# A minibinder against an Actinomycetes plasmid maintenance system killer protein

The target is a plasmid maintenance system killer protein from Actinomycetes.

Target sequence: MRVLFENEELQRAAEDPSYKPKRWSSDILKAYRRKIQFLRSAADERDLRALRSLNLEQLKGDRFGTSSIRLNKQYRLILKFLTEEDGRVVVVIELVDYH

Starting binder: NLSFAERARAFEERNAPRVRAWLEANGYEGVTIEDILPYIEDGRPVVDVELIDKDGDPESLELDPEEYEKYENQ

Predicted structure:
Amino acid sequence: MRVLFENEELQRAAEDPSYKPKRWSSDILKAYRRKIQFLRSAADERDLRALRSLNLEQLKGDRFGTSSIRLNKQYRLILKFLTEEDGRVVVVIELVDYH
Amino acid sequence: NLSFAERARAFEERNAPRVRAWLEANGYEGVTIEDILPYIEDGRPVVDVELIDKDGDPESLELDPEEYEKYENQ
Repeated sequence: MRVLFENEELQRAAEDPSYKPKRWSSDILKAYRRKIQFLRSAADERDLRALRSLNLEQLKGDRFGTSSIRLNKQYRLILKFLTEEDGRVVVVIELVDYH
Repeated sequence: NLSFAERARAFEERNAPRVRAWLEANGYEGVTIEDILPYIEDGRPVVDVELIDKDGDPESLELDPEEYEKYENQ
């Protein structure tokens, strides 16, 4: 899928090898970049749903219309899926504490 | 054309026996493998092993294929 980012920090963390967000551990940054590679490689959310370790979930309430995938035992990545003329697109919205 | 998920499943099936043997030999007892995924880091092939540990917590390991290829699933 084509991957878009909600903000500049998320985009730089994915695309600039020299950038590390100050609040992110090295382990979180590595997990994040690995998951971005999976998003880029997947054709749509069916490919993501087939990977057990991602634990793809649709969200409810205030986050209705979004989904999440697991980064590690503490954090999830909030996503939104869109359809455009040239295919399925995923928007990376934010990193959130799973607890 | 095979999807990313289909290629990942085939890779897991091919590599899981030796990865399990490596895990047991290296102190990862009572774990459940969720995925075994090929990954490129700095232009080199690595293997990402996503597992659930004995306490139910997810854990991610990075292995060089050469580290586990020498193990046998007996």

All structures and binding effects described here come from computation, not from laboratory measurement.

## 1. Position 48

Predicted affinity after swapping D to R at position 48 stands below that of the reference, the best design so far, here the starting binder. On the binder's second strand, D48 forms a salt bridge with target R34. Arginine still touches R34 but sets positive charge against positive charge, a likely cause of the decline. Three polar contacts elsewhere also disappear.

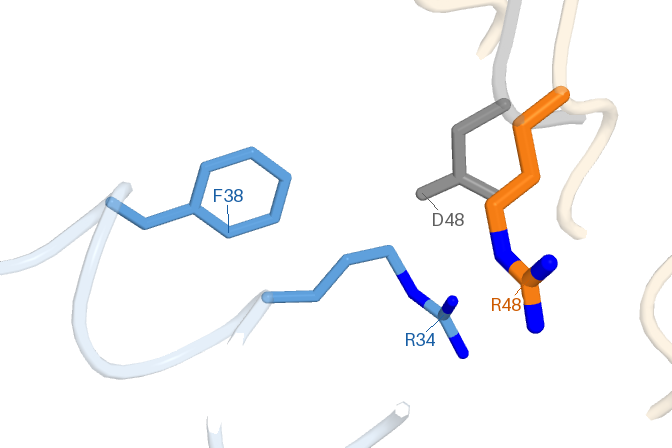
D to R at position 48 near target R34 and F38, with the old side chain gray, the new one orange and target residues blue. Here and below, any dashes link polar atoms that lie close in one sampled model; the text follows the consensus of the predictions, so the two can differ.

## 2. Position 52

The variant with I to L at position 52 is judged an equivalent binder in the prediction. This second-strand isoleucine only grazes target R70, and leucine makes no lasting contact, so little seems to be at stake. The reference keeps I52.

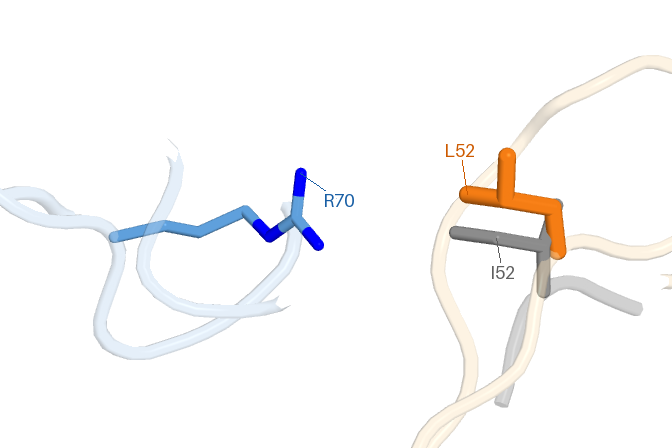
I to L at position 52, beside target R70.

## 3. Positions 12, 34, 48 and 60

Together, E to L at position 12, E to Y at 34, D to E at 48 and S to G at 60 render the modelled binder far less sticky. The binder loses the salt bridges from E12 to target R52 and from E34 to target R70, along with hydrogen bonds from E34 to target R52 and from S60 to target R34. E48 bridges both R34 and K35 of the target, evidently without compensating. No single swap can be blamed, and all are dropped.

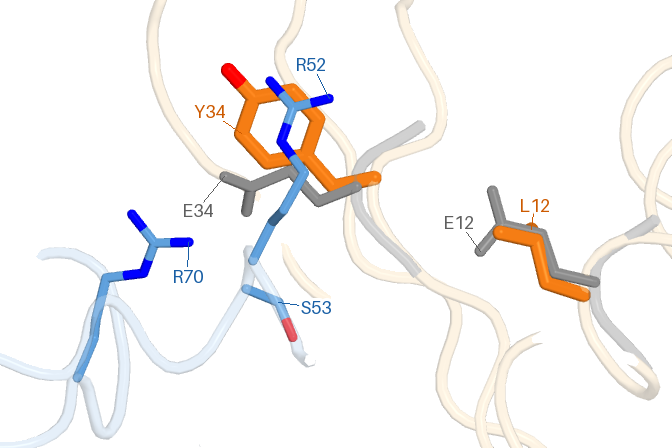
E to Y at position 34 and E to L at position 12, with target R52, S53 and R70.

## 4. Positions 32 and 37

With T to E at position 32 and L to M at 37, predicted affinity stands far above that of the reference. Both lie on the binder's first strand. T32 has no stable contact, whereas glutamate forms a salt bridge with target R52, and the repulsion between binder R9 and that arginine disappears. Methionine lies against target F38 and L51, as leucine does. The added charge pair is a plausible explanation, although neither swap is tested alone. This variant becomes the reference.

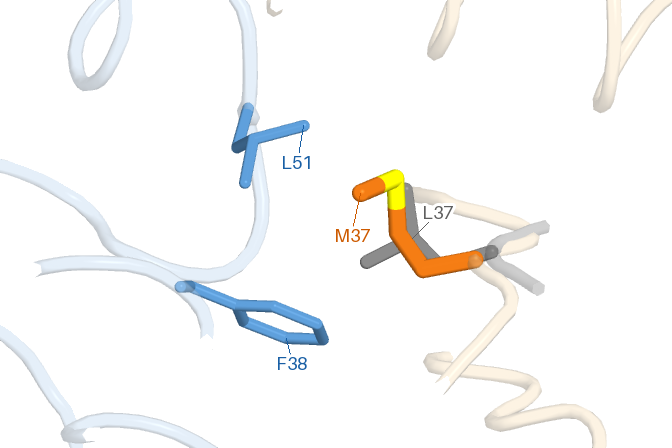
L to M at position 37, with target F38 and L51.

## 5. Position 4

For F to Y at position 4, the computed verdict is an equivalent binder. Either ring, projecting from the binder's first helix, rests against target S41, A42, D47 and L51. The extra hydroxyl appears to be tolerated without adding a bond, and F4 stays for now.

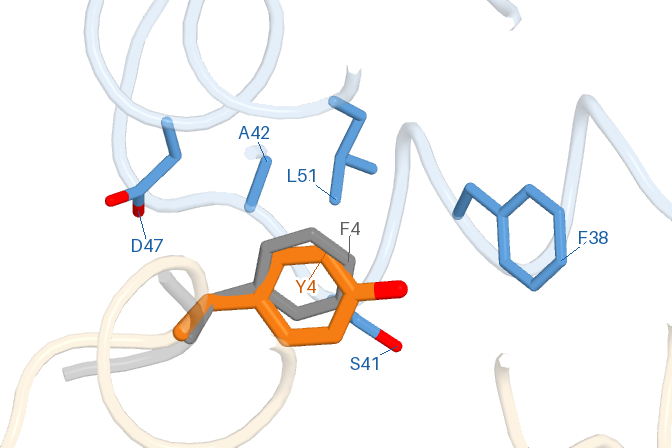
F to Y at position 4, among target F38, S41, A42, D47 and L51.

## 6. Positions 4, 34, 50 and 58

Combining F to A at position 4, E to K at 34, E to D at 50 and P to S at 58 makes the binder much less sticky in the model. A4 touches target F38 but no longer reaches S41 or L51. K34 replaces attraction to target R70 with repulsion. The shorter D50 loses the salt bridge that E50 makes in this reference with target R34, and S58 only brushes target R70 and K73, where proline sits snugly. Any of these could contribute, and none is kept.

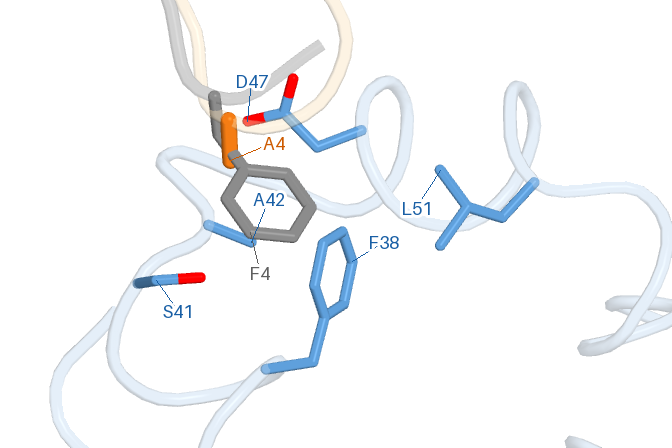
F to A at position 4, among target F38, S41, A42, D47 and L51.

## 7. Position 62

After E to Q at position 62, affinity is predicted to stand above that of the reference. This third-strand residue gives up a salt bridge with target K30 and settles against target R34. Elsewhere, binder E41 also loses its bridge to K30, while binder D57 gains one to target K73. Pairing with K30 may be worth little, as is common for exposed charges well solvated by water. Q62 is carried forward.

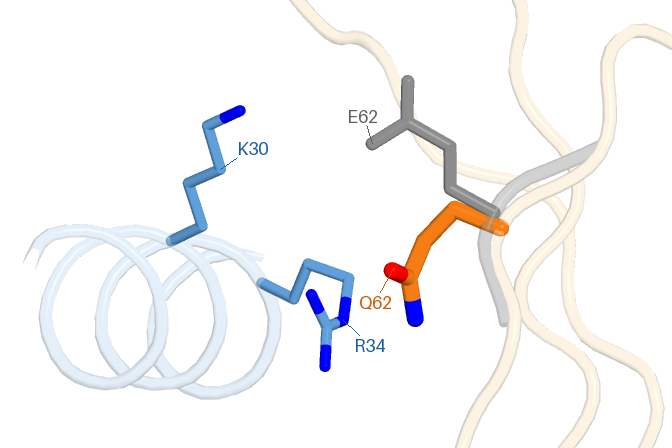
E to Q at position 62, with target K30 and R34.

## 8. Positions 32 and 35

The variant with E to L at position 32 and D to S at 35 is predicted to be a severely impaired binder. The model cannot place it reliably on the target, so its new contacts are unknown. In the reference, E32 now only skims target R52, but D35 touches target L51 and S53 and hydrogen-bonds to S53 and to the backbone of R52 and S53. Losing that network is the likelier cause, though the swaps are not separated. Both are discarded.

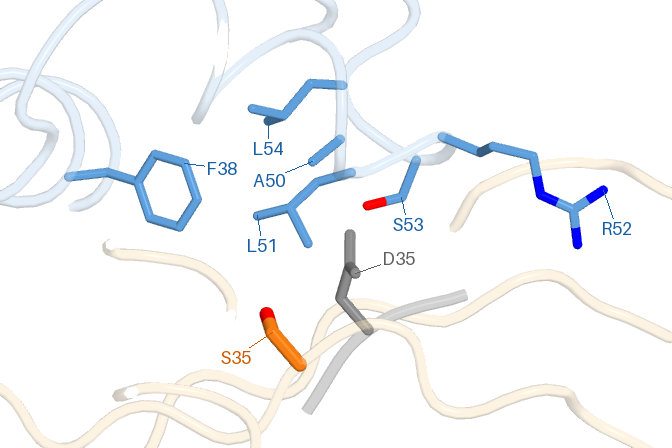
D to S at position 35, near target F38 and the stretch from A50 to L54.

## 9. Position 34

Swapping E to L at position 34 leaves the modelled binder about as sticky as before. Leucine on the first strand keeps contact with target S53 but loses the salt bridge to target R70 and the backbone hydrogen bond to target R52. The bridge therefore looks dispensable, at least with leucine in its place. The reference is unchanged.

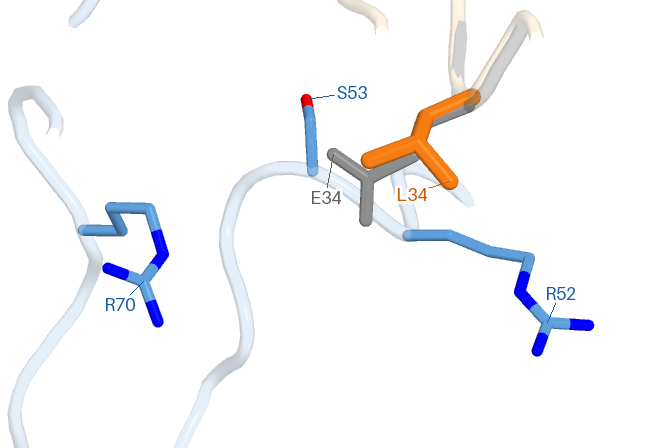
E to L at position 34, with target R52, S53 and R70.

## 10. Positions 4, 15, 34 and 37

Predicted affinity rises above that of the reference with F to Y at position 4, N to H at 15, E to L at 34 and M to L at 37. Y4 and L37 keep their predecessors' partners, and position 15 makes no lasting contact with either side chain. L34 gives up the bridge to target R70, but this time retains the backbone hydrogen bond to target R52 and lies against both R52 and S53. Binder A5 also gains contact with target D47.

The swaps at 4 and 34 are each neutral alone, so the gain may arise from the combination or from the other two. All four enter the new reference.

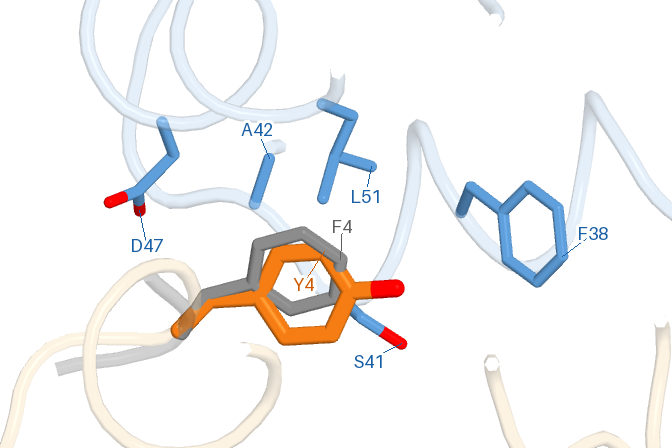
F to Y at position 4, with target F38, S41, A42, D47 and L51.

## 11. Position 29

E to T at position 29 yields what the model rates an equivalent binder. Neither side chain at this loop position engages the target steadily, which fits the outcome. E29 remains.

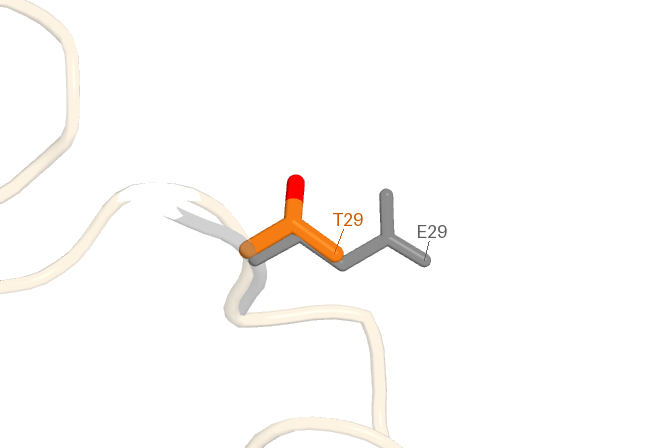
E to T at position 29, with no target residue close enough to be drawn.

## 12. Position 62

Changing Q to E at position 62 renders the binder far less sticky in the prediction. Glutamate forms salt bridges with target K30 and R34, where glutamine simply leans on R34. Elsewhere, binder Y4 exchanges target A42 for F38, A5 loses its backbone hydrogen bond to target D47, and Y39 loses touch with target Q37.

The new charge pairs may pull the binder into a poorer overall fit. Whatever the mechanism, swaps in both directions favor glutamine, and Q62 stays.

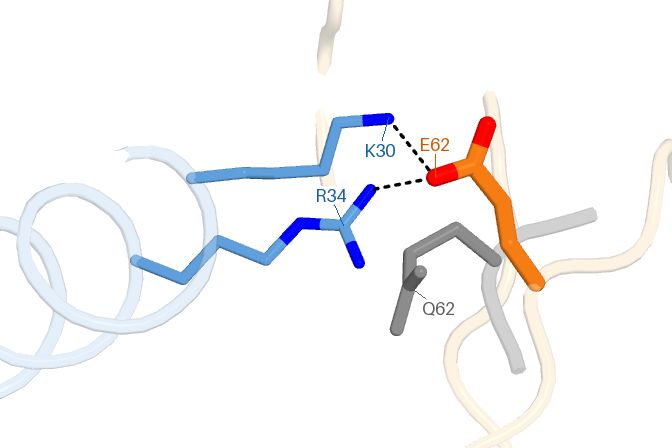
Q to E at position 62, with target K30 and R34.

## 13. Positions 34 and 50

With L to S at position 34 and E to H at 50, computed affinity falls below that of the reference. Serine preserves the backbone hydrogen bond to target R52 but loses leucine's close fit against R52 and S53. H50, on the second strand, still touches target S53 but forfeits the salt bridge to target K35. Either loss could matter, and neither swap is retained.

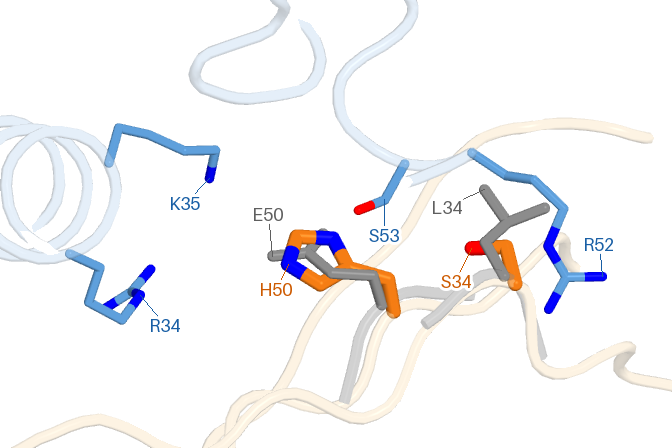
L to S at position 34 and E to H at position 50, with target R34, K35, R52 and S53.

## 14. Positions 10 and 29

The variant with A to I at position 10 and E to T at 29 receives a predicted verdict of equivalent binder. Neither the helix position nor the loop position holds a contact with the target, before or after. Binder I33 gains a backbone hydrogen bond to target R52 without evident benefit, and the reference stands.

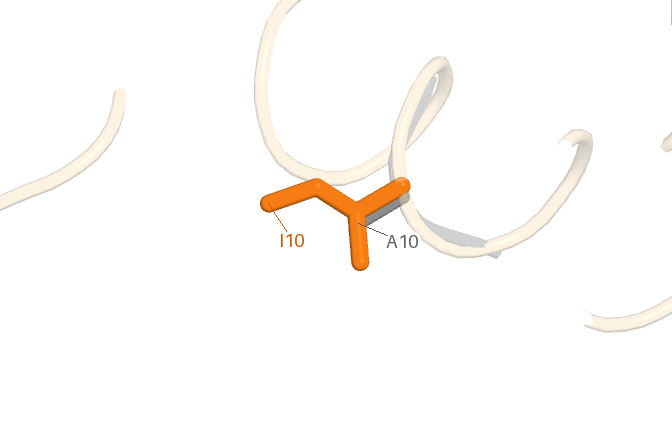
A to I at position 10, with no target residue near enough to show.

## 15. Position 24

E to R at position 24 makes the modelled binder neither more nor less sticky. Both side chains on the first helix lack a steady target partner, which probably explains why even a charge reversal passes unnoticed. E24 is kept.

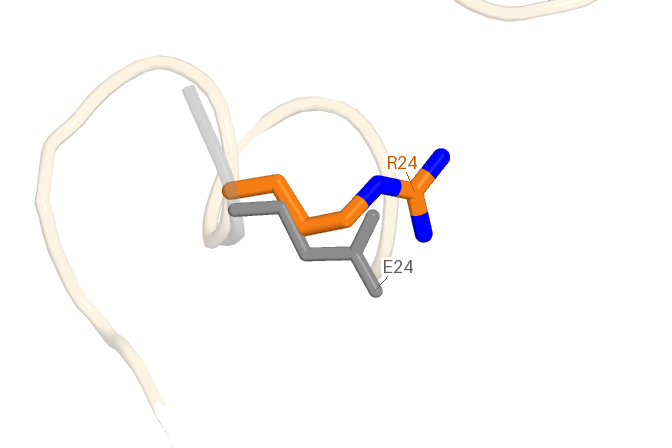
E to R at position 24, with no target residue close enough to appear.

## 16. Positions 3 and 50

After S to K at position 3 and E to R at 50, predicted affinity stands far below that of the reference. Loop position 3 only brushes target D47 in either form. R50, however, turns a salt bridge with target K35 into a confrontation of like charges. Binder D57 also lets go of target K73, and Y4 of target D47. The charge reversal is the stronger suspect, though it is not isolated, and both swaps are dropped.

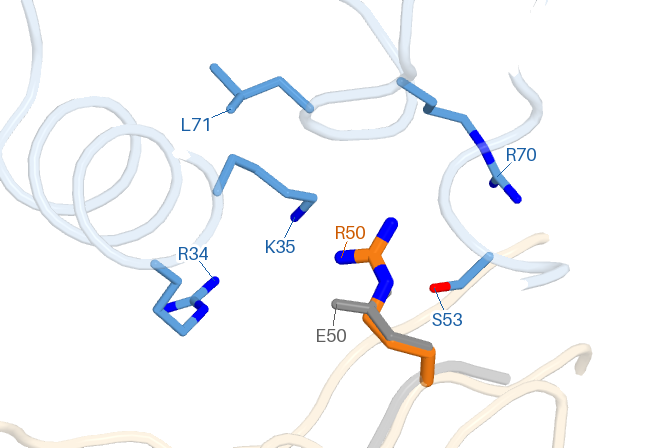
E to R at position 50, with target R34, K35, S53, R70 and L71.

## 17. Position 39

The Y to G variant at position 39 is, by computation, a greatly impaired binder. The first-strand tyrosine lies against target R34 and Q37, while glycine has no side chain and scarcely reaches R34. Binder D35 and E50 also lose contacts with target S53 and K35, respectively. The ring probably supplies important contact surface, and glycine may loosen the strand as well. Y39 stays.

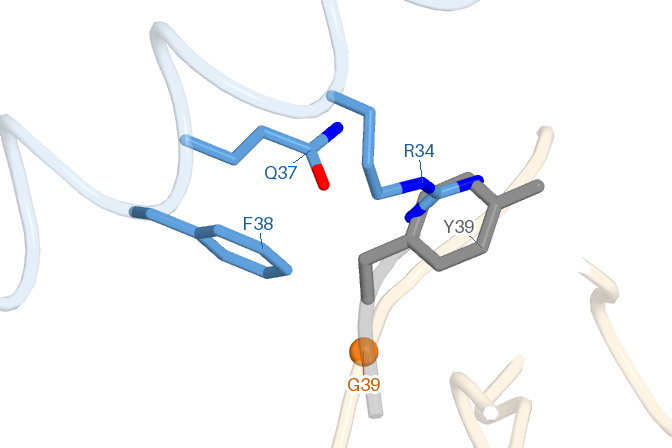
Y to G at position 39, with target R34, Q37 and F38.

## 18. Position 45

Swapping P to D at position 45 leaves predicted stickiness about the same. Neither residue at this second-strand position makes a sustained target contact, so the added acid apparently finds no partner. P45 is retained.

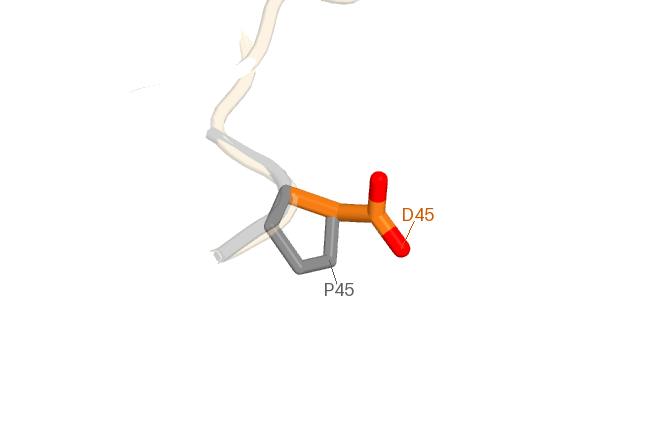
P to D at position 45, with no target residue close enough to be drawn.

## What the target wants from a binder

The best design is variant 10, with a confidently modelled interface and predicted binding far stronger than at the start. It differs from the starting binder by Y4, H15, E32, L34 and Q62.

Final binder: NLSYAERARAFEERHAPRVRAWLEANGYEGVEILDILPYIEDGRPVVDVELIDKDGDPESLQLDPEEYEKYENQ

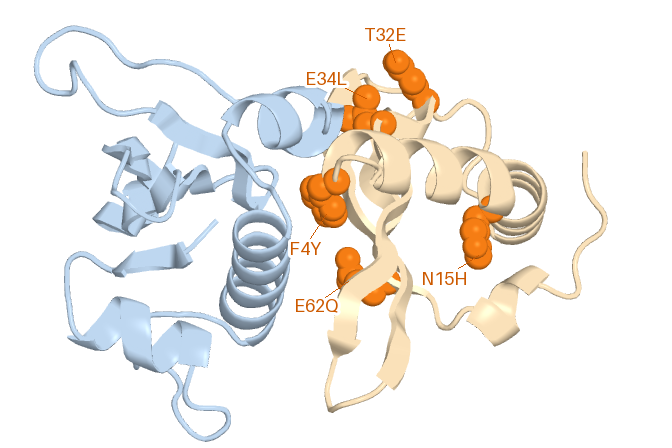
The final complex, with the target pale blue, the binder pale orange and side chains that differ from the start as orange spheres.

The predictions favor a binder that combines nonpolar contact with well-placed acids. They support an aromatic ring, F or Y, at position 4 beside target A42 and L51, and L or M at 37 against target F38 and L51. Y39, against target R34 and Q37, has direct support from a single swap. Leucine suits position 34 beside target R52 and S53, and P58 rests against target R70 and K73.

In the final model, D35 hydrogen-bonds to the target's R52–S53 backbone, while E12, D48, E50 and D57 pair with target R52, R34, K35 and K73, respectively. E32 arrives with a large predicted gain, although its bridge does not persist. Apart from D48, the evidence for these acids comes from combined swaps or from contacts alone.

The predictions disfavor positive charge facing the target's basic residues, as at binder position 48 and probably 50, and the removal of bulk at 39 and possibly 4 and 34. Extra salt bridges are not automatically an advantage, since position 62 does better with neutral glutamine. The swaps tried at 10, 24, 29, 45 and 52, which have little or no target contact, leave predicted binding about level.